# Designing a minibinder for D-ribose pyranase

The target is bacterial D-ribose pyranase.

Target sequence: MKKIGVLNQGISEVIAGMGHKDQLVIGDCGLPIPQGIRRIDIALTPGVPGFLETLCVILQELEVESAVIANEMETVSPKMYEGVKELLGAVPIHRCSHEEFKEMNQKAVAVIRTGECTPYANIILNSGVNF

Starting binder: GPEEARERRIAFLRQDALYGTGDVNFLMRVYRREDAAGEANPPATRHYLSDFAEVLEELRRQAAEYPELREYIERFERTIREAERLIEELS

In silico complex, binder last:
Amino acid sequence: MKKIGVLNQGISEVIAGMGHKDQLVIGDCGLPIPQGIRRIDIALTPGVPGFLETLCVILQELEVESAVIANEMETVSPKMYEGVKELLGAVPIHRCSHEEFKEMNQKAVAVIRTGECTPYANIILNSGVNF
Amino acid sequence: GPEEARERRIAFLRQDALYGTGDVNFLMRVYRREDAAGEANPPATRHYLSDFAEVLEELRRQAAEYPELREYIERFERTIREAERLIEELS
Repeated sequence: MKKIGVLNQGISEVIAGMGHKDQLVIGDCGLPIPQGIRRIDIALTPGVPGFLETLCVILQELEVESAVIANEMETVSPKMYEGVKELLGAVPIHRCSHEEFKEMNQKAVAVIRTGECTPYANIILNSGVNF
Repeated sequence: GPEEARERRIAFLRQDALYGTGDVNFLMRVYRREDAAGEANPPATRHYLSDFAEVLEELRRQAAEYPELREYIERFERTIREAERLIEELS
């Protein structure tokens, strides 16, 4: 029985099945989710749950070796960008255009849709290895 | 067989159109709340709508041979147009 961390059954199932280099996306309420990609929609109401709180919880359960964000997060939503850097710590953050970001989402095992209202609050998490 | 495959394709495309419609509606509820607080960001919201317009165009191509999908595609398109109109009106 799970004791802590992620209690959402869909998210827990995805994380448990992820292998090295598998990608999990966390996105705001406006990110299109590609056809054929598992949609895990946890948006309850505008702003709930937030993007950073969702990321924080996911990072407690998923070993992440690197992440990808769109260039526009820093320029349009700088407070969100700072929050992402703080949560990821030493984990490398790669950047690309928003268009490239959307293309990469087609390879994700799932997209978690939050209620986040801040533009470009989206991240691709590349799964790392455990012992 | 072929008829079951066709039905599954239609159901898949219908669901995508409904997701698109719902997501744009959610986005506009966000926009209205931000606007009421003096915090709306029309350029960023127009960017989101541009993303959904791309989704609509791809879905329109995929749905072209299925008359059953016309109502759902038209609803998605109308929803995007109404959202664009709202941003213009409130900006």

All structures and outcomes described here are computed predictions, not laboratory measurements.

## Step 1

What happens if we change binder aspartate 51 to glutamate and glutamate 54 to alanine?

Result: The variant ranks far worse, with no reliable pose. In the starting design, both of these helix 2 residues form salt bridges with target Lys102, and Asp51 hydrogen-bonds to target His98. Lengthening one acid and removing the other may disrupt this network.

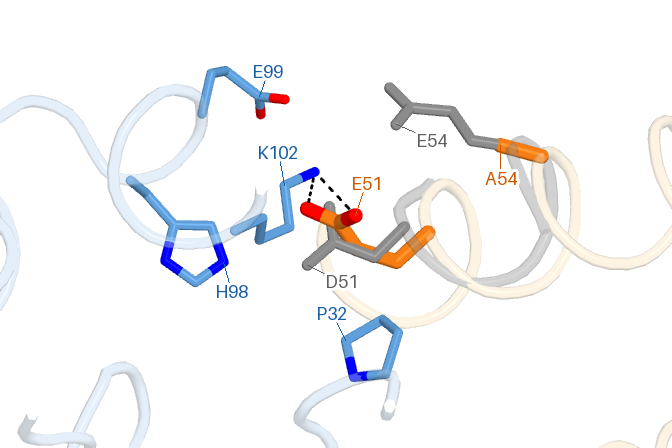
Aspartate 51 to glutamate and glutamate 54 to alanine, old side chains gray and new orange, with target Pro32, His98, Glu99 and Lys102 in blue. These views use one predicted model apiece and draw its polar contacts as dashes; the text goes by what most predictions agree on, which may be fewer bonds.

## Step 2

How about histidine 47 to glutamate and glutamine 62 to aspartate, also on helix 2?

Result: The calculation strongly favors this pair, which becomes the template for further replacements. Glu47 keeps the histidine's packing against target His98 and Tyr120 and its hydrogen bond to Tyr120. Yet it lies near the target's acidic Glu72 and Glu99, and the binder largely lets go of target Gln35. The contacts do not explain the gain.

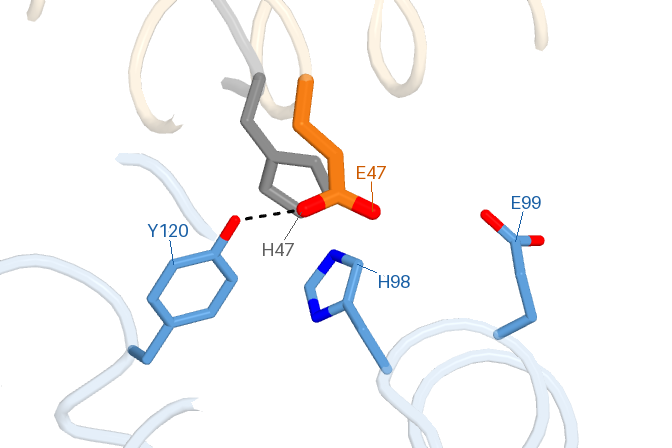
Histidine 47 to glutamate, beside target His98, Glu99 and Tyr120.

## Step 3

What if we change phenylalanine 52 to histidine and return aspartate 62 to glutamine?

Result: The modelled interface improves, and both replacements enter the template. His52 still rests against target Pro32 and adds a hydrogen bond to the target's Gly30 backbone. Binder Gln62 and Asp16 regain hydrogen bonds to target Gln35. Either replacement could be responsible.

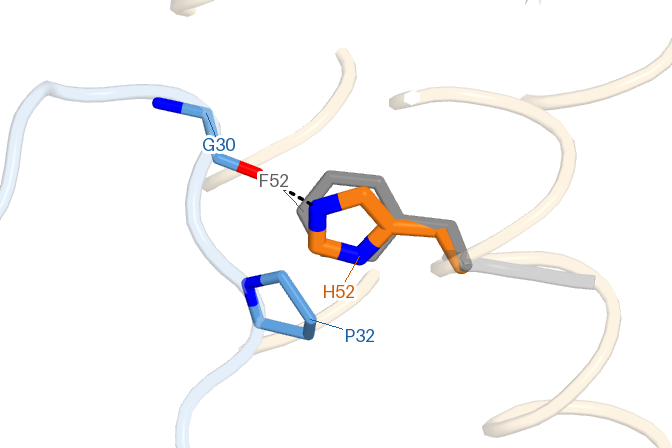
Phenylalanine 52 to histidine, beside target Gly30 and Pro32.

## Step 4

What do you expect from glutamate 47 to arginine with glutamate 54 to glutamine?

Result: The ranking is about the same, so the template stays. Arg47 forms salt bridges with target Glu72 and Glu99, while Gln54 gives up the bridge to target Lys102. The effects may cancel, or both may be small.

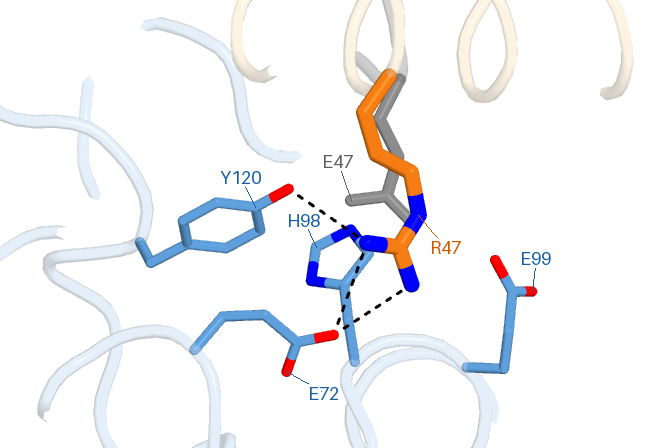
Glutamate 47 to arginine, with target Glu72, His98, Glu99 and Tyr120.

## Step 5

How do aromatics fare: arginine 33 to tyrosine, glutamate 34 to phenylalanine and glutamate 47 to tryptophan?

Result: They are strongly disfavored, and the binder's placement becomes uncertain. In the template, helix 1 residues Arg33 and Glu34 lie against target Pro46 and Cys117 respectively, and Glu47 hydrogen-bonds to target Tyr120. Together, the rings may be too bulky.

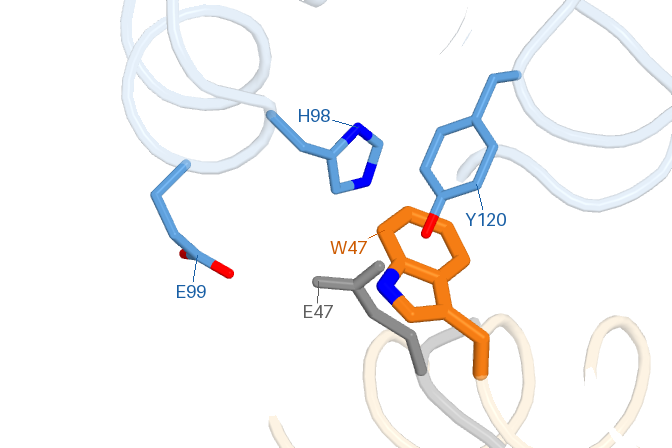
Glutamate 47 to tryptophan, near target His98, Glu99 and Tyr120.

## Step 6

What about tyrosine 19 to asparagine, glutamate 34 to leucine and glutamate 47 to histidine?

Result: The calculation shows no clear preference, and the template is retained. On helix 1, Asn19 and Leu34 preserve the contacts with target Arg39 and Cys117, while His47 hydrogen-bonds to target Glu99 and Tyr120. These positions appear to allow some variety.

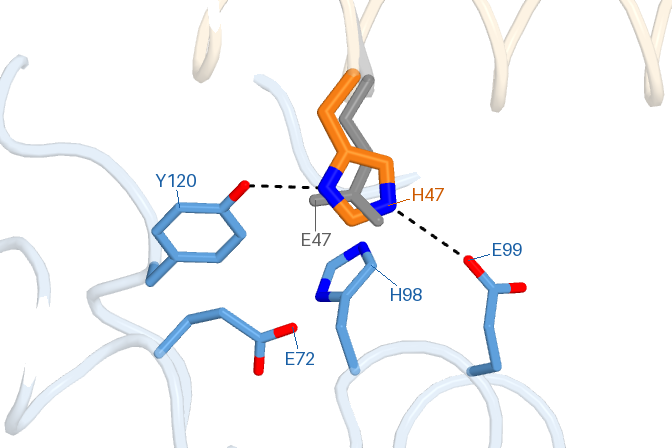
Glutamate 47 to histidine, with target Glu72, His98, Glu99 and Tyr120.

## Step 7

What follows from aspartate 23 to serine and aspartate 51 to asparagine?

Result: Predicted affinity falls sharply, and no dependable pose emerges. The template's Asp23, on helix 1, forms salt bridges with target Arg39 and Arg113, as Asp51 does with target Lys102. Neutral side chains cannot supply that charge pairing, a likely reason for the decline.

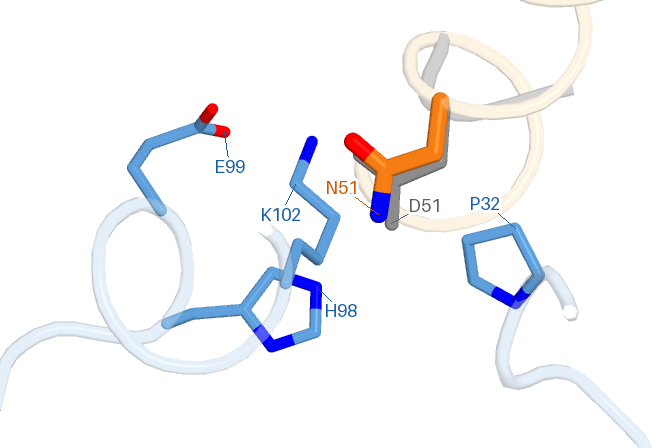
Aspartate 51 to asparagine, overlaid on the template's pose, with target Pro32, His98, Glu99 and Lys102.

## Step 8

Where would you rank tyrosine 19 to valine, leucine 27 to tyrosine and asparagine 41 to leucine?

Result: Far below the template, with the binding geometry unresolved. Template Tyr19 leans on target Arg39, Leu27 grazes target Cys29 and Gly30, and loop residue Asn41 skims target Val76 and Pro119. A tyrosine at 27 might not fit, but its effect is not isolated.

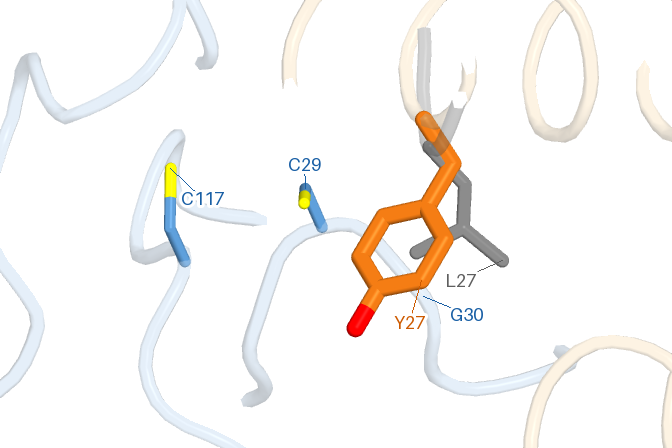
Leucine 27 to tyrosine, near target Cys29, Gly30 and Cys117.

## Step 9

How does helix 1 respond to aspartate 23 to glutamine and valine 30 to tryptophan?

Result: The design ranks far worse and cannot be placed with confidence. Gln23 lacks the charge that paired with the target arginines, and tryptophan may crowd the spot where Val30 meets target Cys29, Pro46 and Cys117.

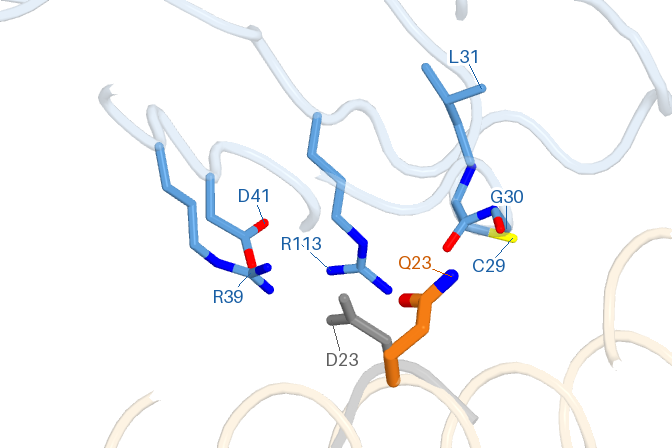
Aspartate 23 to glutamine, overlaid on the template's pose, with target Arg39, Asp41 and Arg113.

## Step 10

What comes of arginine 29 to tyrosine, glutamate 34 to leucine and histidine 52 to asparagine?

Result: The modelled interface deteriorates greatly. Tyr29 gains packing against target Pro46, but Leu34 only brushes target Cys117, and Asn52 loses the hydrogen bond to target Gly30 and the contact with target Pro32. Since Leu34 is tolerated in step 6, suspicion falls on the other replacements.

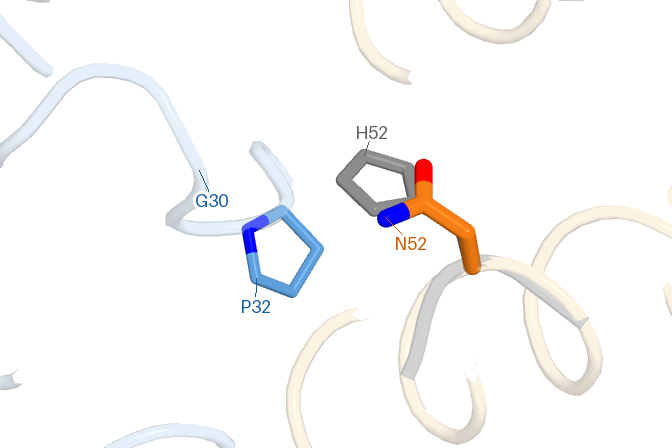
Histidine 52 to asparagine, beside target Gly30 and Pro32.

## Step 11

And if we combine arginine 29 to leucine with alanine 44 to tyrosine?

Result: This is expected to reduce affinity substantially. Leu29 now reaches target Pro46, while Tyr44, on helix 2, keeps alanine's packing against target Pro119 and Tyr120 and hydrogen-bonds to target Asp28. However, binder Tyr48 loses its hydrogen bond to the target's Tyr120 backbone, so the larger residue may disturb its neighbor.

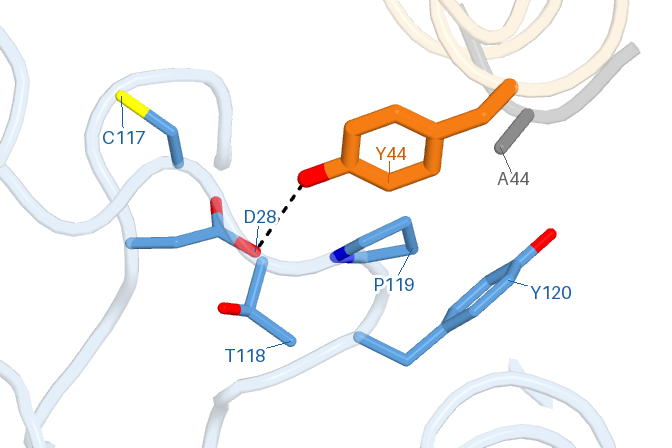
Alanine 44 to tyrosine, with target Asp28, Pro119 and Tyr120.

## Step 12

What do glutamate 34 to phenylalanine and alanine 44 to aspartate bring?

Result: The pair is heavily disfavored by the calculation. Phe34 maintains contact with target Cys117. Asp44 adds a hydrogen bond to the target's Tyr120 backbone but brings negative charge close to target Asp28, and repulsion may outweigh the new bond.

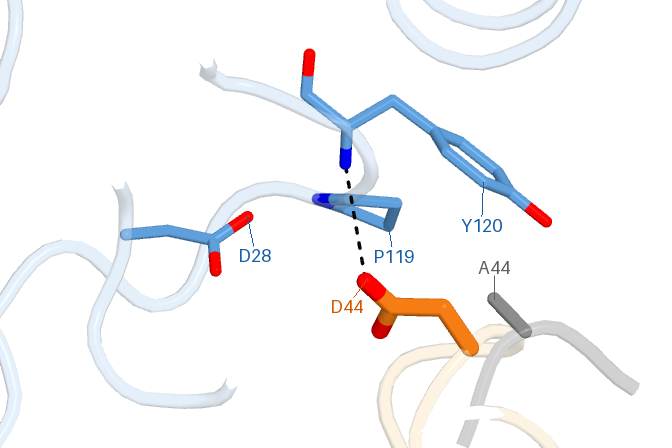
Alanine 44 to aspartate, with target Asp28, Pro119 and Tyr120.

## Step 13

How would you judge aspartate 16 to serine, phenylalanine 26 to proline and aspartate 51 to glutamate?

Result: The ranking drops steeply, leaving no trustworthy pose. Template Phe26 covers target Cys29, Ala43, Thr45, Pro46 and Gly115; proline removes that aromatic surface and may bend helix 1. The other replacements put hydrogen bonds to target Gln35 and His98 at risk.

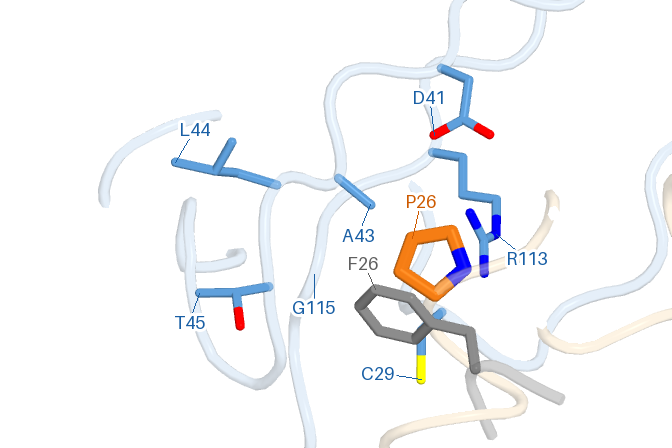
Phenylalanine 26 to proline, overlaid on the template's pose, with target Cys29, Ala43, Thr45 and Gly115.

## Step 14

What happens with aspartate 16 to glutamate, tyrosine 19 to asparagine and asparagine 41 to aspartate?

Result: Predicted affinity is essentially unchanged, and the template stands. Position 16 trades its hydrogen bond to target Gln35 for packing, Asn19 still meets target Arg39, and Asp41 remains at the fringe of the interface.

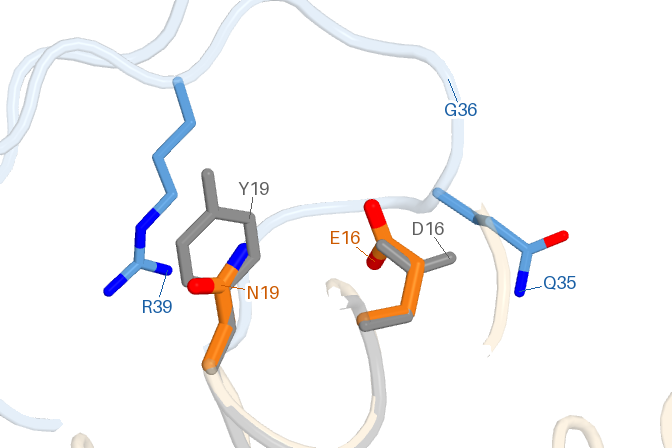
Aspartate 16 to glutamate and tyrosine 19 to asparagine, near target Gln35, Gly36 and Arg39.

## Step 15

How about tyrosine 19 to phenylalanine with tyrosine 48 to serine?

Result: The variant ranks far worse. Phe19 preserves the contact with target Arg39, so position 48, on helix 2, is the likelier cause. Tyr48 hydrogen-bonds to target Asp28, Asn122 and the Tyr120 backbone, with its ring against target Gly30 and His98. Serine keeps only the Gly30 contact.

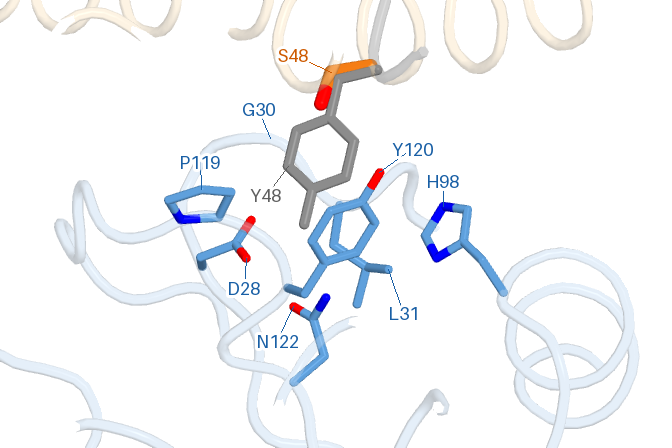
Tyrosine 48 to serine, with target Asp28, Gly30, His98, Tyr120 and Asn122.

## Step 16

What do you predict for proline 2 to arginine, aspartate 16 to glutamate and valine 30 to alanine?

Result: The combination ranks better and is carried forward. Arg2 has no stable target contact, and Glu16 behaves as in step 14. Ala30 releases target Cys29 but keeps Pro46 and Cys117, while binder Leu27 and Phe12 settle against target Gly30 and Gln35 respectively. Alanine may let helix 1 sit closer, though no single replacement can be credited.

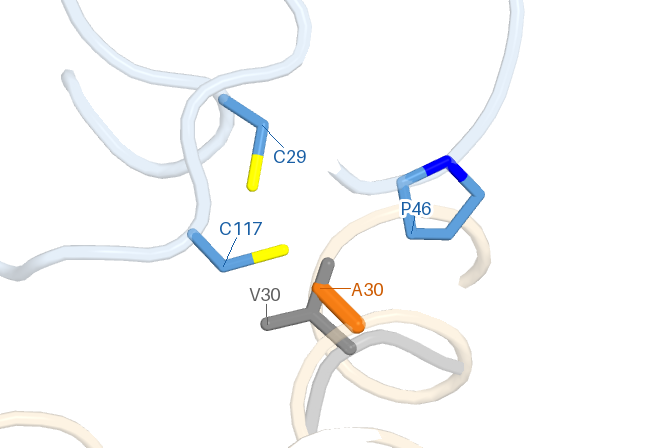
Valine 30 to alanine, beside target Cys29, Pro46 and Cys117.

## What does this target want?

The step 16 design is the best overall and ranks far better than the start, differing from it by Arg2, Glu16, Ala30, Glu47 and His52.

Final binder: GREEARERRIAFLRQEALYGTGDVNFLMRAYRREDAAGEANPPATREYLSDHAEVLEELRRQAAEYPELREYIERFERTIREAERLIEELS

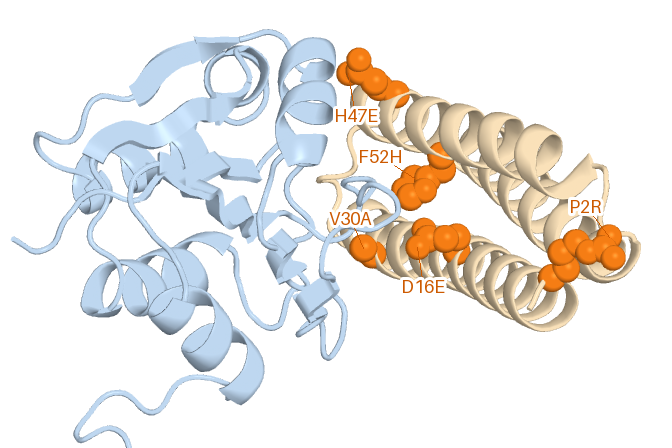
The final complex, with the target pale blue, the binder pale orange and side chains that differ from the start as orange spheres.

Because the replacements come in groups, preferences at single positions are inferences. On binder helix 1, the predictions favor an acid at 23 facing target Arg39 and Arg113, an aromatic ring at 26, and a small residue at 30. On helix 2, they favor alanine at 44, a hydrogen-bonding tyrosine at 48, aspartate at 51 for target His98 and Lys102, and histidine at 52 against the target's Gly30 backbone.

Binder positions 16, 19 and 34 look more flexible, as does 47, where glutamate, arginine and histidine all hydrogen-bond to target Tyr120. The predictions disfavor designs that neutralize Asp23 or Asp51, lengthen Asp51, remove the rings at 26, 48 or 52, put large aromatics at 27, 30 or 44, or place an acid beside target Asp28.